Mutating a minibinder against a YbaB/EbfC family protein

The target is a YbaB/EbfC family DNA-binding protein from Micromonosporaceae.

Target sequence: MAFDDRIETLFAEYERQRTSVQELQEKMSKVKASATSPRREVTVTVGQNGVLTDVSFPTSAYRRMSPTELQATIMQTFTEAREQVMEQAADLLAPLLPAGMNAAKMVRGEAGVDMYLPPEGLRMPQGVRELLGLDVDKP

Starting binder: SNKRIALILAELNFRFFVRFVKEVFREEAEKRGGSEEGRRIEEAAHEVIDQIARRRLPFVVSILDSQ

The predicted pose of the binder on its target:
């Protein structure tokens, strides 16, 4: 491969990966899931970042439940919906990760021990000079 | 969370490509020693890294503004 062709390939790959990260952000902002309890007492919807967005009652079965039973059913159903959201987010993220990084742990915020990321990456949002890209010699 | 992940991916992307440029251009320059061609290749490496660095900031800003 000629040297100039390698440079062109490099820039094309860089732009493709930038585009993939932007597309990931858009796709992850639209992630949501619903779960319904086994006896259809409650349906819980969870969106981006595991945030509860809706609780509904598809039947009248909730009227026969004690407050304690209803609370437990809502919490269990929420957990199921949240796990579905985290799985969807992990599936979107996994193709973009280097080998050895765990997407499921990253989306849950549990990746500290298994995380391959350098500490510098976590400081970029706070560093004004780094955000401006003025420090081009830093690896 | 989504913003945090995207920033980490952006940093990995930047570091990967800078390392790739340095290694590839170093190998090409070594083939030519201290010749004029070797010097041009080293200059090209700095220019390519500079171009990547100039694209990093708007990308990081777009991530910070997207949520």
């Amino acid at each position: 491969m000629a040297f100039d062709d390698r440079i062109e390939t490099l820039f094309a790959e860089y732009e493709r990966q930038r585009t993939s990260v932007q597309e990931l952000q858009e796709k992850m902002s639209k992630v949501k899931a619903s779960a319904t309890s086994p006896r259809r007492e409650v349906t819980v919807t969870v969106g981006q970042n595991g945030v509860l967005t809706d609780v509904s009652f598809p039947t009248s079965a909730y009227r026969r439940m004690s407050p304690t039973e209803l609370q437990a059913t809502i919490m269990q159903t929420f957990t199921e919906a949240r796990e579905q959201v985290m799985e969807q987010a992990a599936d979107l993220l996994a193709p973009l990760l280097p080998a050895g990084m765990n997407a499921a742990k990253m989306v849950r915020g549990e990746a500290g021990v298994d995380m391959y990321l350098p500490p510098e990456g976590l400081r970029m949002p706070q560093g004004v000079r780094e955000l401006l890209g003025l420090d081009v010699d830093k690896p | 969370s989504n913003k945090r992940i995207a920033l980490i991916l952006a940093e990995l992307n930047f570091r990967f490509f800078v390392r790739f440029v340095k290694e590839v251009f170093r190998e090409e320059a070594e083939k030519r020693g201290g010749s004029e061609e070797g010097r041009r290749i080293e200059e090209a490496a700095h220019e390519v890294i500079d171009q990547i660095a100039r694209r990093r900031l708007p990308f990081v800003v777009s991530i910070l503004d997207s949520q």

None of these binders has been made or tested, so every structure and binding effect here is a prediction.

The first mutant puts leucine in place of the binder's Ile8, arginine in place of Lys22 and histidine in place of Arg56. Predicted binding is stronger, and this becomes the parent. The mutated side chains don't explain why: position 8 loses its packing on target Met115, position 22 still has no lasting contact, and position 56 still only grazes target Tyr14.

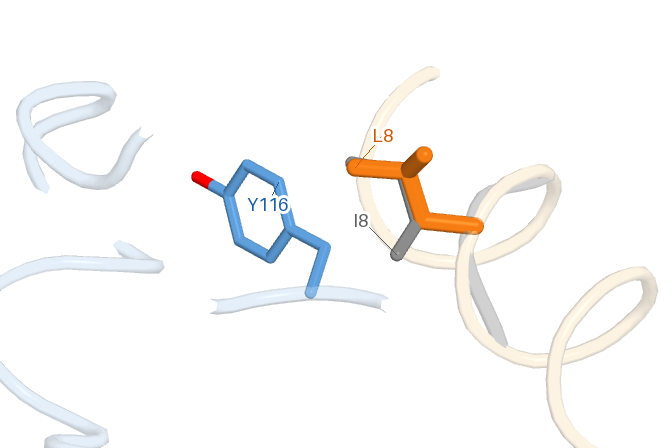
Leucine in place of Ile8 near target Tyr116, with the old binder overlaid on the new pose, the old side chain gray, the new one orange and the target blue. In every panel, a dashed line is a polar contact in that particular model; the text counts only contacts that most of the models share.

With tyrosine in place of Phe17 and tryptophan in place of Phe20, both in the binder's first helix, predicted affinity falls. The parent's Phe17 lies against target Leu10, Glu13, Tyr14, Gln17 and Met124, and its Phe20 against Leu10 and Leu132. The mutant cannot be placed reliably, perhaps because the larger rings don't fit.

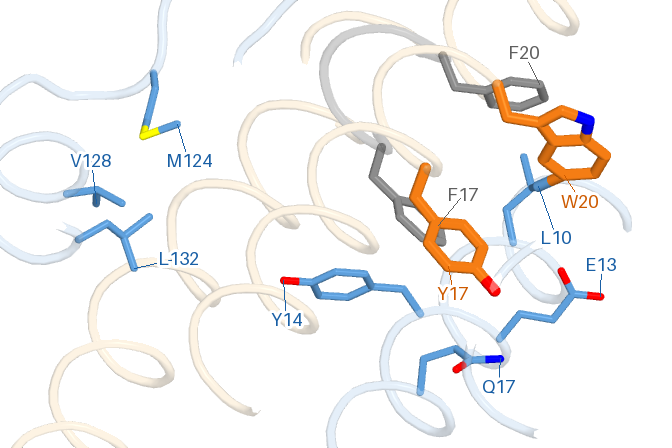
Tyrosine in place of Phe17 and tryptophan in place of Phe20, with target Leu10, Tyr14 and Leu132.

Tyrosine in place of Glu23, tyrosine in place of Ile41 and valine in place of Arg55 are together predicted to impair binding. Tyr23 finds no partner, while Tyr41 settles against target Phe3. Val55, in the second helix, still meets target Tyr14 but cannot keep arginine's salt bridge to Glu15, a plausible cost.

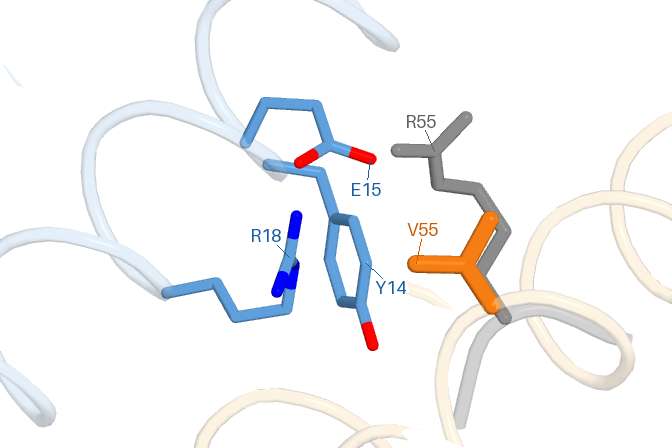
Valine in place of Arg55, with target Tyr14, Glu15 and Arg18.

Next come glutamate in place of Ser1 and glutamate in place of Ile63, and the modelled interaction gets much weaker. The old residues only brush target Asn49 and Gln25, respectively. No dependable pose emerges, and such light contacts say little about why.

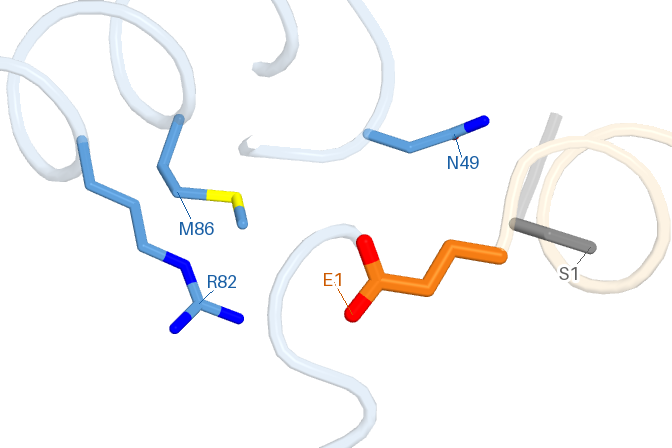
Glutamate in place of Ser1, with target Asn49, Arg82 and Met86.

Lysine in place of Phe16 and arginine in place of Gln51 are predicted to improve binding, giving a new parent. Position 16 gives up its packing on target Glu120, Gly121 and Met124. Arg51 keeps glutamine's contact with target Phe11 and adds a salt bridge to Glu8, which suits a long side chain with a charged tip. The pose also shifts, so the bridge may be only part of the story.

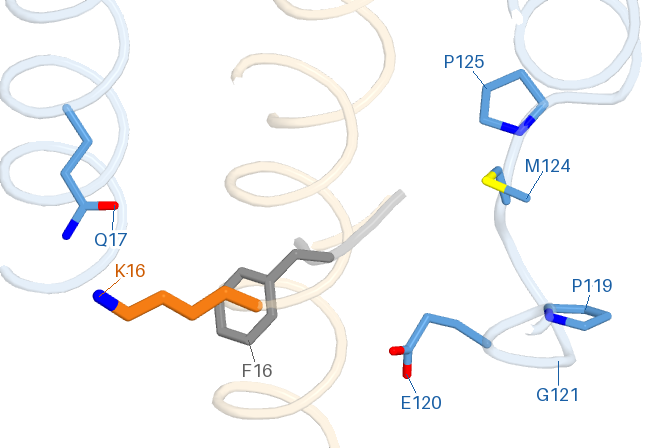
Lysine in place of Phe16, with target Gln17, Glu120, Gly121 and Met124.

With glutamate in place of Ser1 and arginine in place of Asn2, predicted binding is weaker. Glu1 loses serine's faint contact with target Asn49. Arg2 looks useful, keeping target Met28, reaching Ser29 and hydrogen bonding to Gln48. However, the binder moves and its Phe14 leaves target Met124, which may offset those gains.

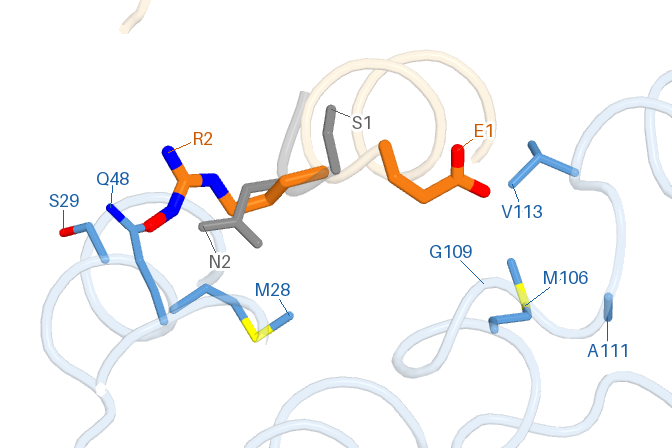
Arginine in place of Asn2 and glutamate in place of Ser1, with target Met28, Ser29 and Gln48.

The next mutant has glutamate in place of Arg4, leucine in place of Phe20 and arginine in place of Asp50. Predicted affinity rises sharply, and all three are carried forward. None of the old residues holds a lasting contact in the parent. Now Glu4 grazes target Val113, Leu20 packs against Leu10 and Arg50 reaches Leu132, while the binder's Asn2 hydrogen bonds to target Gln48 and Asn49. Better coverage of the hydrophobic leucines may help, though the credit can't be divided.

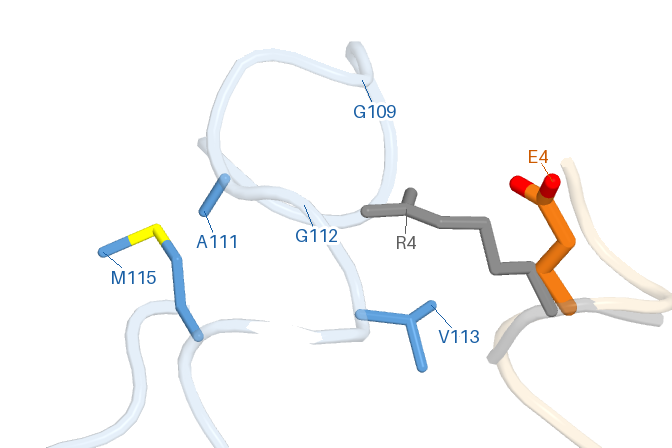
Glutamate in place of Arg4, with target Gly112, Val113 and Met115.

Methionine in place of Ala10 and methionine in place of Phe17 make the modelled interaction much weaker. Where alanine just skims target Val21, Met10 presses against Tyr14, Arg18 and Val21. Met17 loses target Gln17, and the binder's Asn13 and Arg55 come off target Tyr14. Crowding at position 10 or the missing flat ring at 17 could each be responsible.

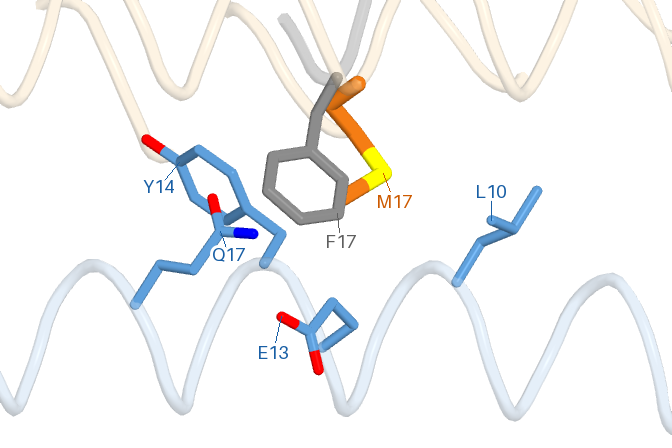
Methionine in place of Phe17, with target Leu10, Glu13, Tyr14 and Gln17.

Predicted affinity falls with glutamine in place of Glu4, tyrosine in place of Arg55 and tryptophan in place of Phe59. Position 4 hardly changes, and Trp59 trades target Gln22 for Tyr14. Tyr55 loses arginine's packing on target Phe11, Tyr14 and Arg18, along with the Glu15 salt bridge. As with valine, that bridge seems worth keeping, even though arginine sits near the like charge of target Arg18.

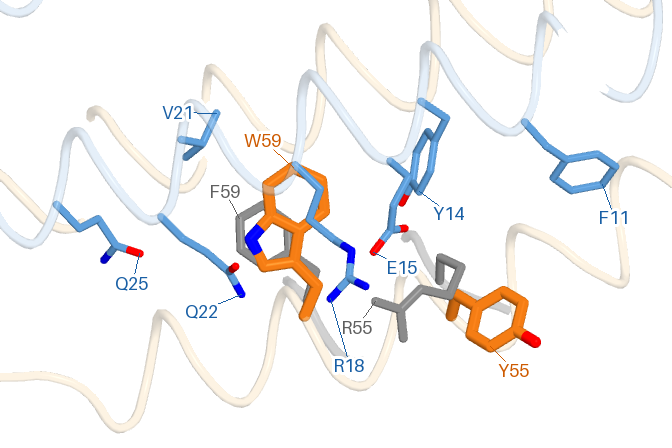
Tryptophan in place of Phe59 and tyrosine in place of Arg55, with target Tyr14, Glu15, Arg18 and Val21.

With leucine in place of Glu4, tryptophan in place of Asn13 and glutamine in place of Ile63, predicted binding is far weaker. Leu4 sits more firmly on target Val113, but Trp13 loses Tyr14 and Gln63 loosens from Gln25. The binder's Asn2 also loses its hydrogen bonds. Tryptophan may be too bulky for a site that a small amide fits.

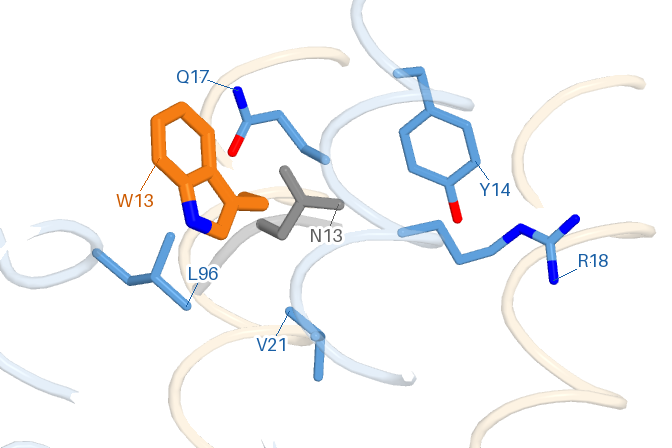
Tryptophan in place of Asn13, with target Tyr14, Gln17 and Val21.

Methionine in place of Ala6 and arginine in place of Ile52 are predicted to impair binding. Both add contacts: Met6 extends beyond target Gln25 to Val21, Leu24 and Met28, and Arg52 keeps Phe11 and Tyr14 while pairing with Glu15. The cost may lie nearby, where the binder's Asn13 loses target Tyr14 and its Lys16 loses a hydrogen bond to target Gln17.

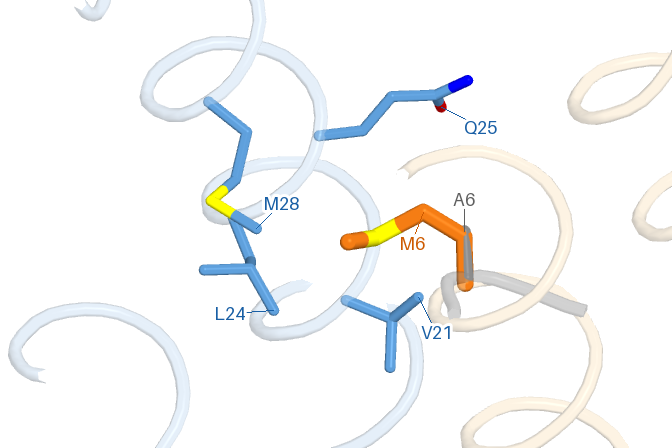
Methionine in place of Ala6, with target Val21, Leu24, Gln25 and Met28.

Asparagine in place of Ala10, isoleucine in place of Glu27 and valine in place of Ala44 send predicted affinity down steeply. Asn10 only skims target Arg18 and Val21, and Val44 gains just a faint touch on Phe3 and Ile7. Ile27 cannot keep glutamate's salt bridge to target Arg6, the most obvious loss, although position 10 may again prefer something small.

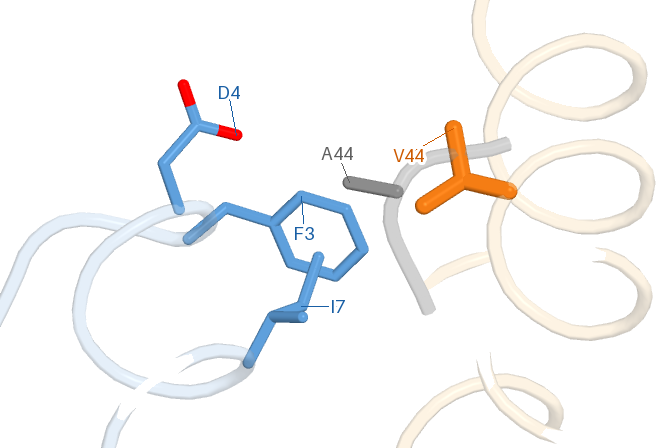
Valine in place of Ala44, with target Phe3, Asp4 and Ile7.

The modelled interaction gets much weaker with alanine in place of Ile5 and proline in place of Leu20. Isoleucine fills a hydrophobic patch of target Leu93, Met106 and Val107, whereas alanine scarcely reaches Leu93. Pro20 loses target Leu10 and, lacking a backbone NH, probably disturbs the first helix too.

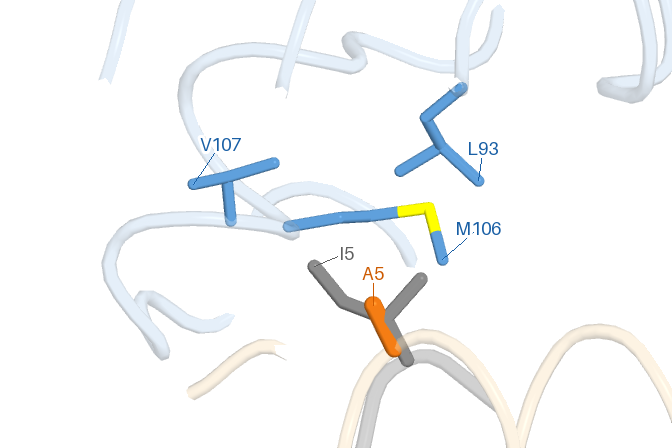
Alanine in place of Ile5, with target Leu93, Met106 and Val107.

With phenylalanine in place of Leu9 and tryptophan in place of Leu20, predicted binding is far weaker. The parent's Leu9 rests on target Val21 and Leu96, and its Leu20 on Leu10. As with the earlier Trp20 mutant, no reliable pose is found, which suggests too much bulk at one or both sites.

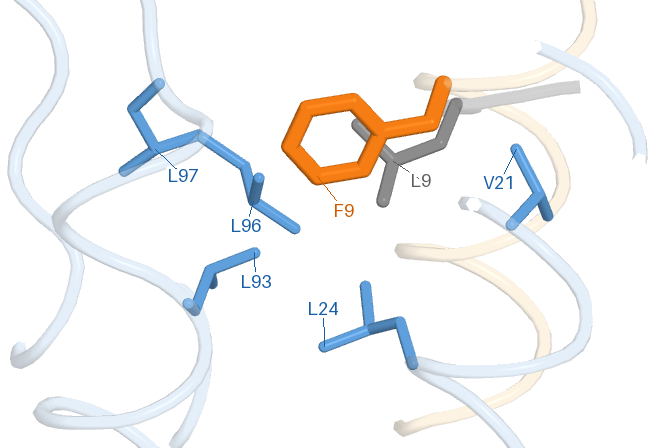
Phenylalanine in place of Leu9, with target Val21, Leu93 and Leu96.

With leucine in place of Ala6 and alanine in place of Val24, predicted affinity rises, and this mutant becomes the parent. Leu6 keeps target Gln25 and adds hydrophobic contact with Leu24. Ala24 retains target Arg6 but gives up Phe3 and Leu10. Leucine may fill its site without spreading as far as methionine does, but neither is tried alone.

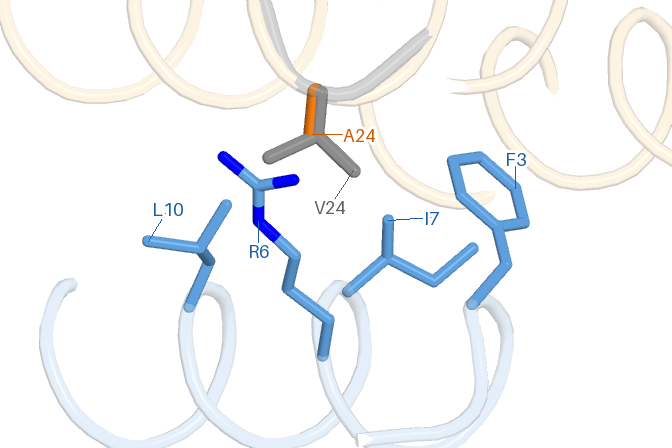
Alanine in place of Val24, with target Phe3, Arg6 and Leu10.

Aspartate in place of Phe17, tyrosine in place of Val48 and leucine in place of Ile49 weaken the modelled interaction. Tyr48 reaches beyond target Ile7 to Leu10 and Phe11, hydrogen bonding to the latter's backbone, while Leu49 slackens against Leu131. Asp17 keeps only target Tyr14. A short acid is probably a poor substitute for a ring beside target Leu10 and Glu13.

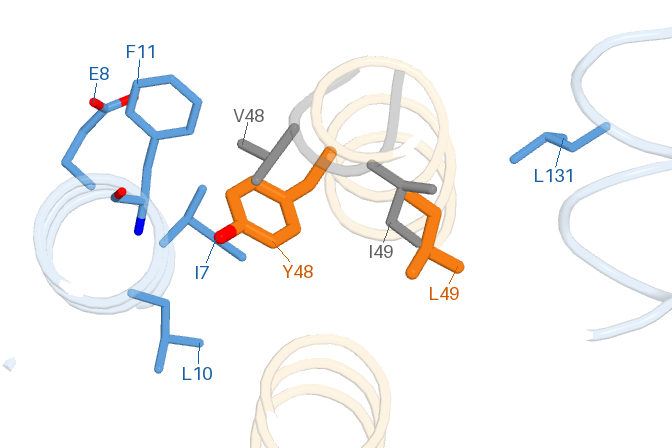
Tyrosine in place of Val48 and leucine in place of Ile49, with target Ile7, Leu10, Phe11 and Leu131.

With tyrosine in place of Phe17, tyrosine in place of His46 and proline in place of Ala53, predicted binding is weaker. Tyr17 keeps phenylalanine's contacts and adds a hydrogen bond to target Gln17, so it is not an obvious culprit. Tyr46 loosens from target Leu131, and Pro53 moves from Leu132 to Val128 and may kink the second helix.

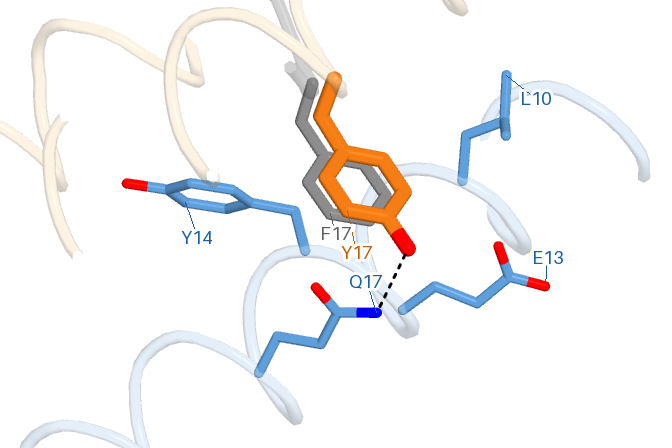
Tyrosine in place of Phe17, with target Leu10, Glu13, Tyr14 and Gln17.

The best design is the parent that introduced Leu6 and Ala24. It has a confidently modelled interface and much stronger predicted binding than the starting binder. It also carries Glu4, Leu8, Lys16, Leu20, Arg22, Arg50, Arg51 and His56.

Final binder: SNKEILLLLAELNFRKFVRLVREAFREEAEKRGGSEEGRRIEEAAHEVIRRIARRHLPFVVSILDSQ

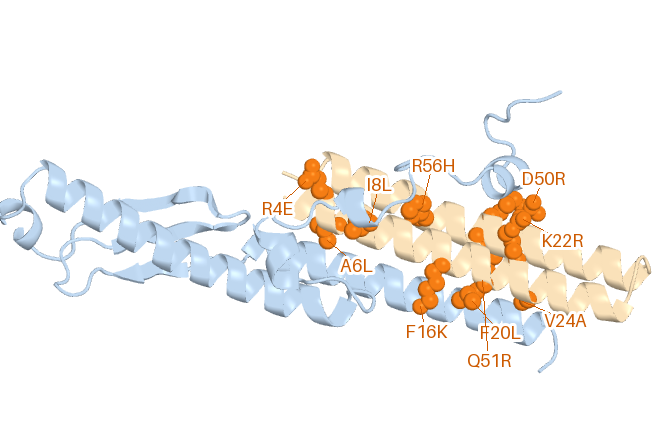
The final complex, with the target pale blue, the binder pale orange and side chains that differ from the start as orange spheres.

Mutations always come in groups here, so preferences at single positions are inferences. The predictions favor medium-sized aliphatic side chains along the binder's first helix: Ile5 against target Leu93, Met106 and Val107, Leu6 against Leu24, Leu9 against Val21 and Leu96, and Leu20 against Leu10. They also favor the binder's Phe17 across target Leu10 to Gln17, with small residues at positions 10 and 13.

Among polar contacts, they favor the binder's Asn2 hydrogen bonding to target Gln48 and Asn49, and opposite charges along the target's first helix: binder Glu27 for target Arg6, Arg51 for Glu8 and Arg55 for Glu15. The binder's second helix should also keep its hold on target Phe11, Tyr14, Leu131 and Leu132.

The things to avoid, going by the predictions, are proline within either helix, large rings at binder positions 9, 13 and 20, glutamate at position 1, polar replacements for Ile63, and extra contacts that come at the expense of existing ones around target Tyr14.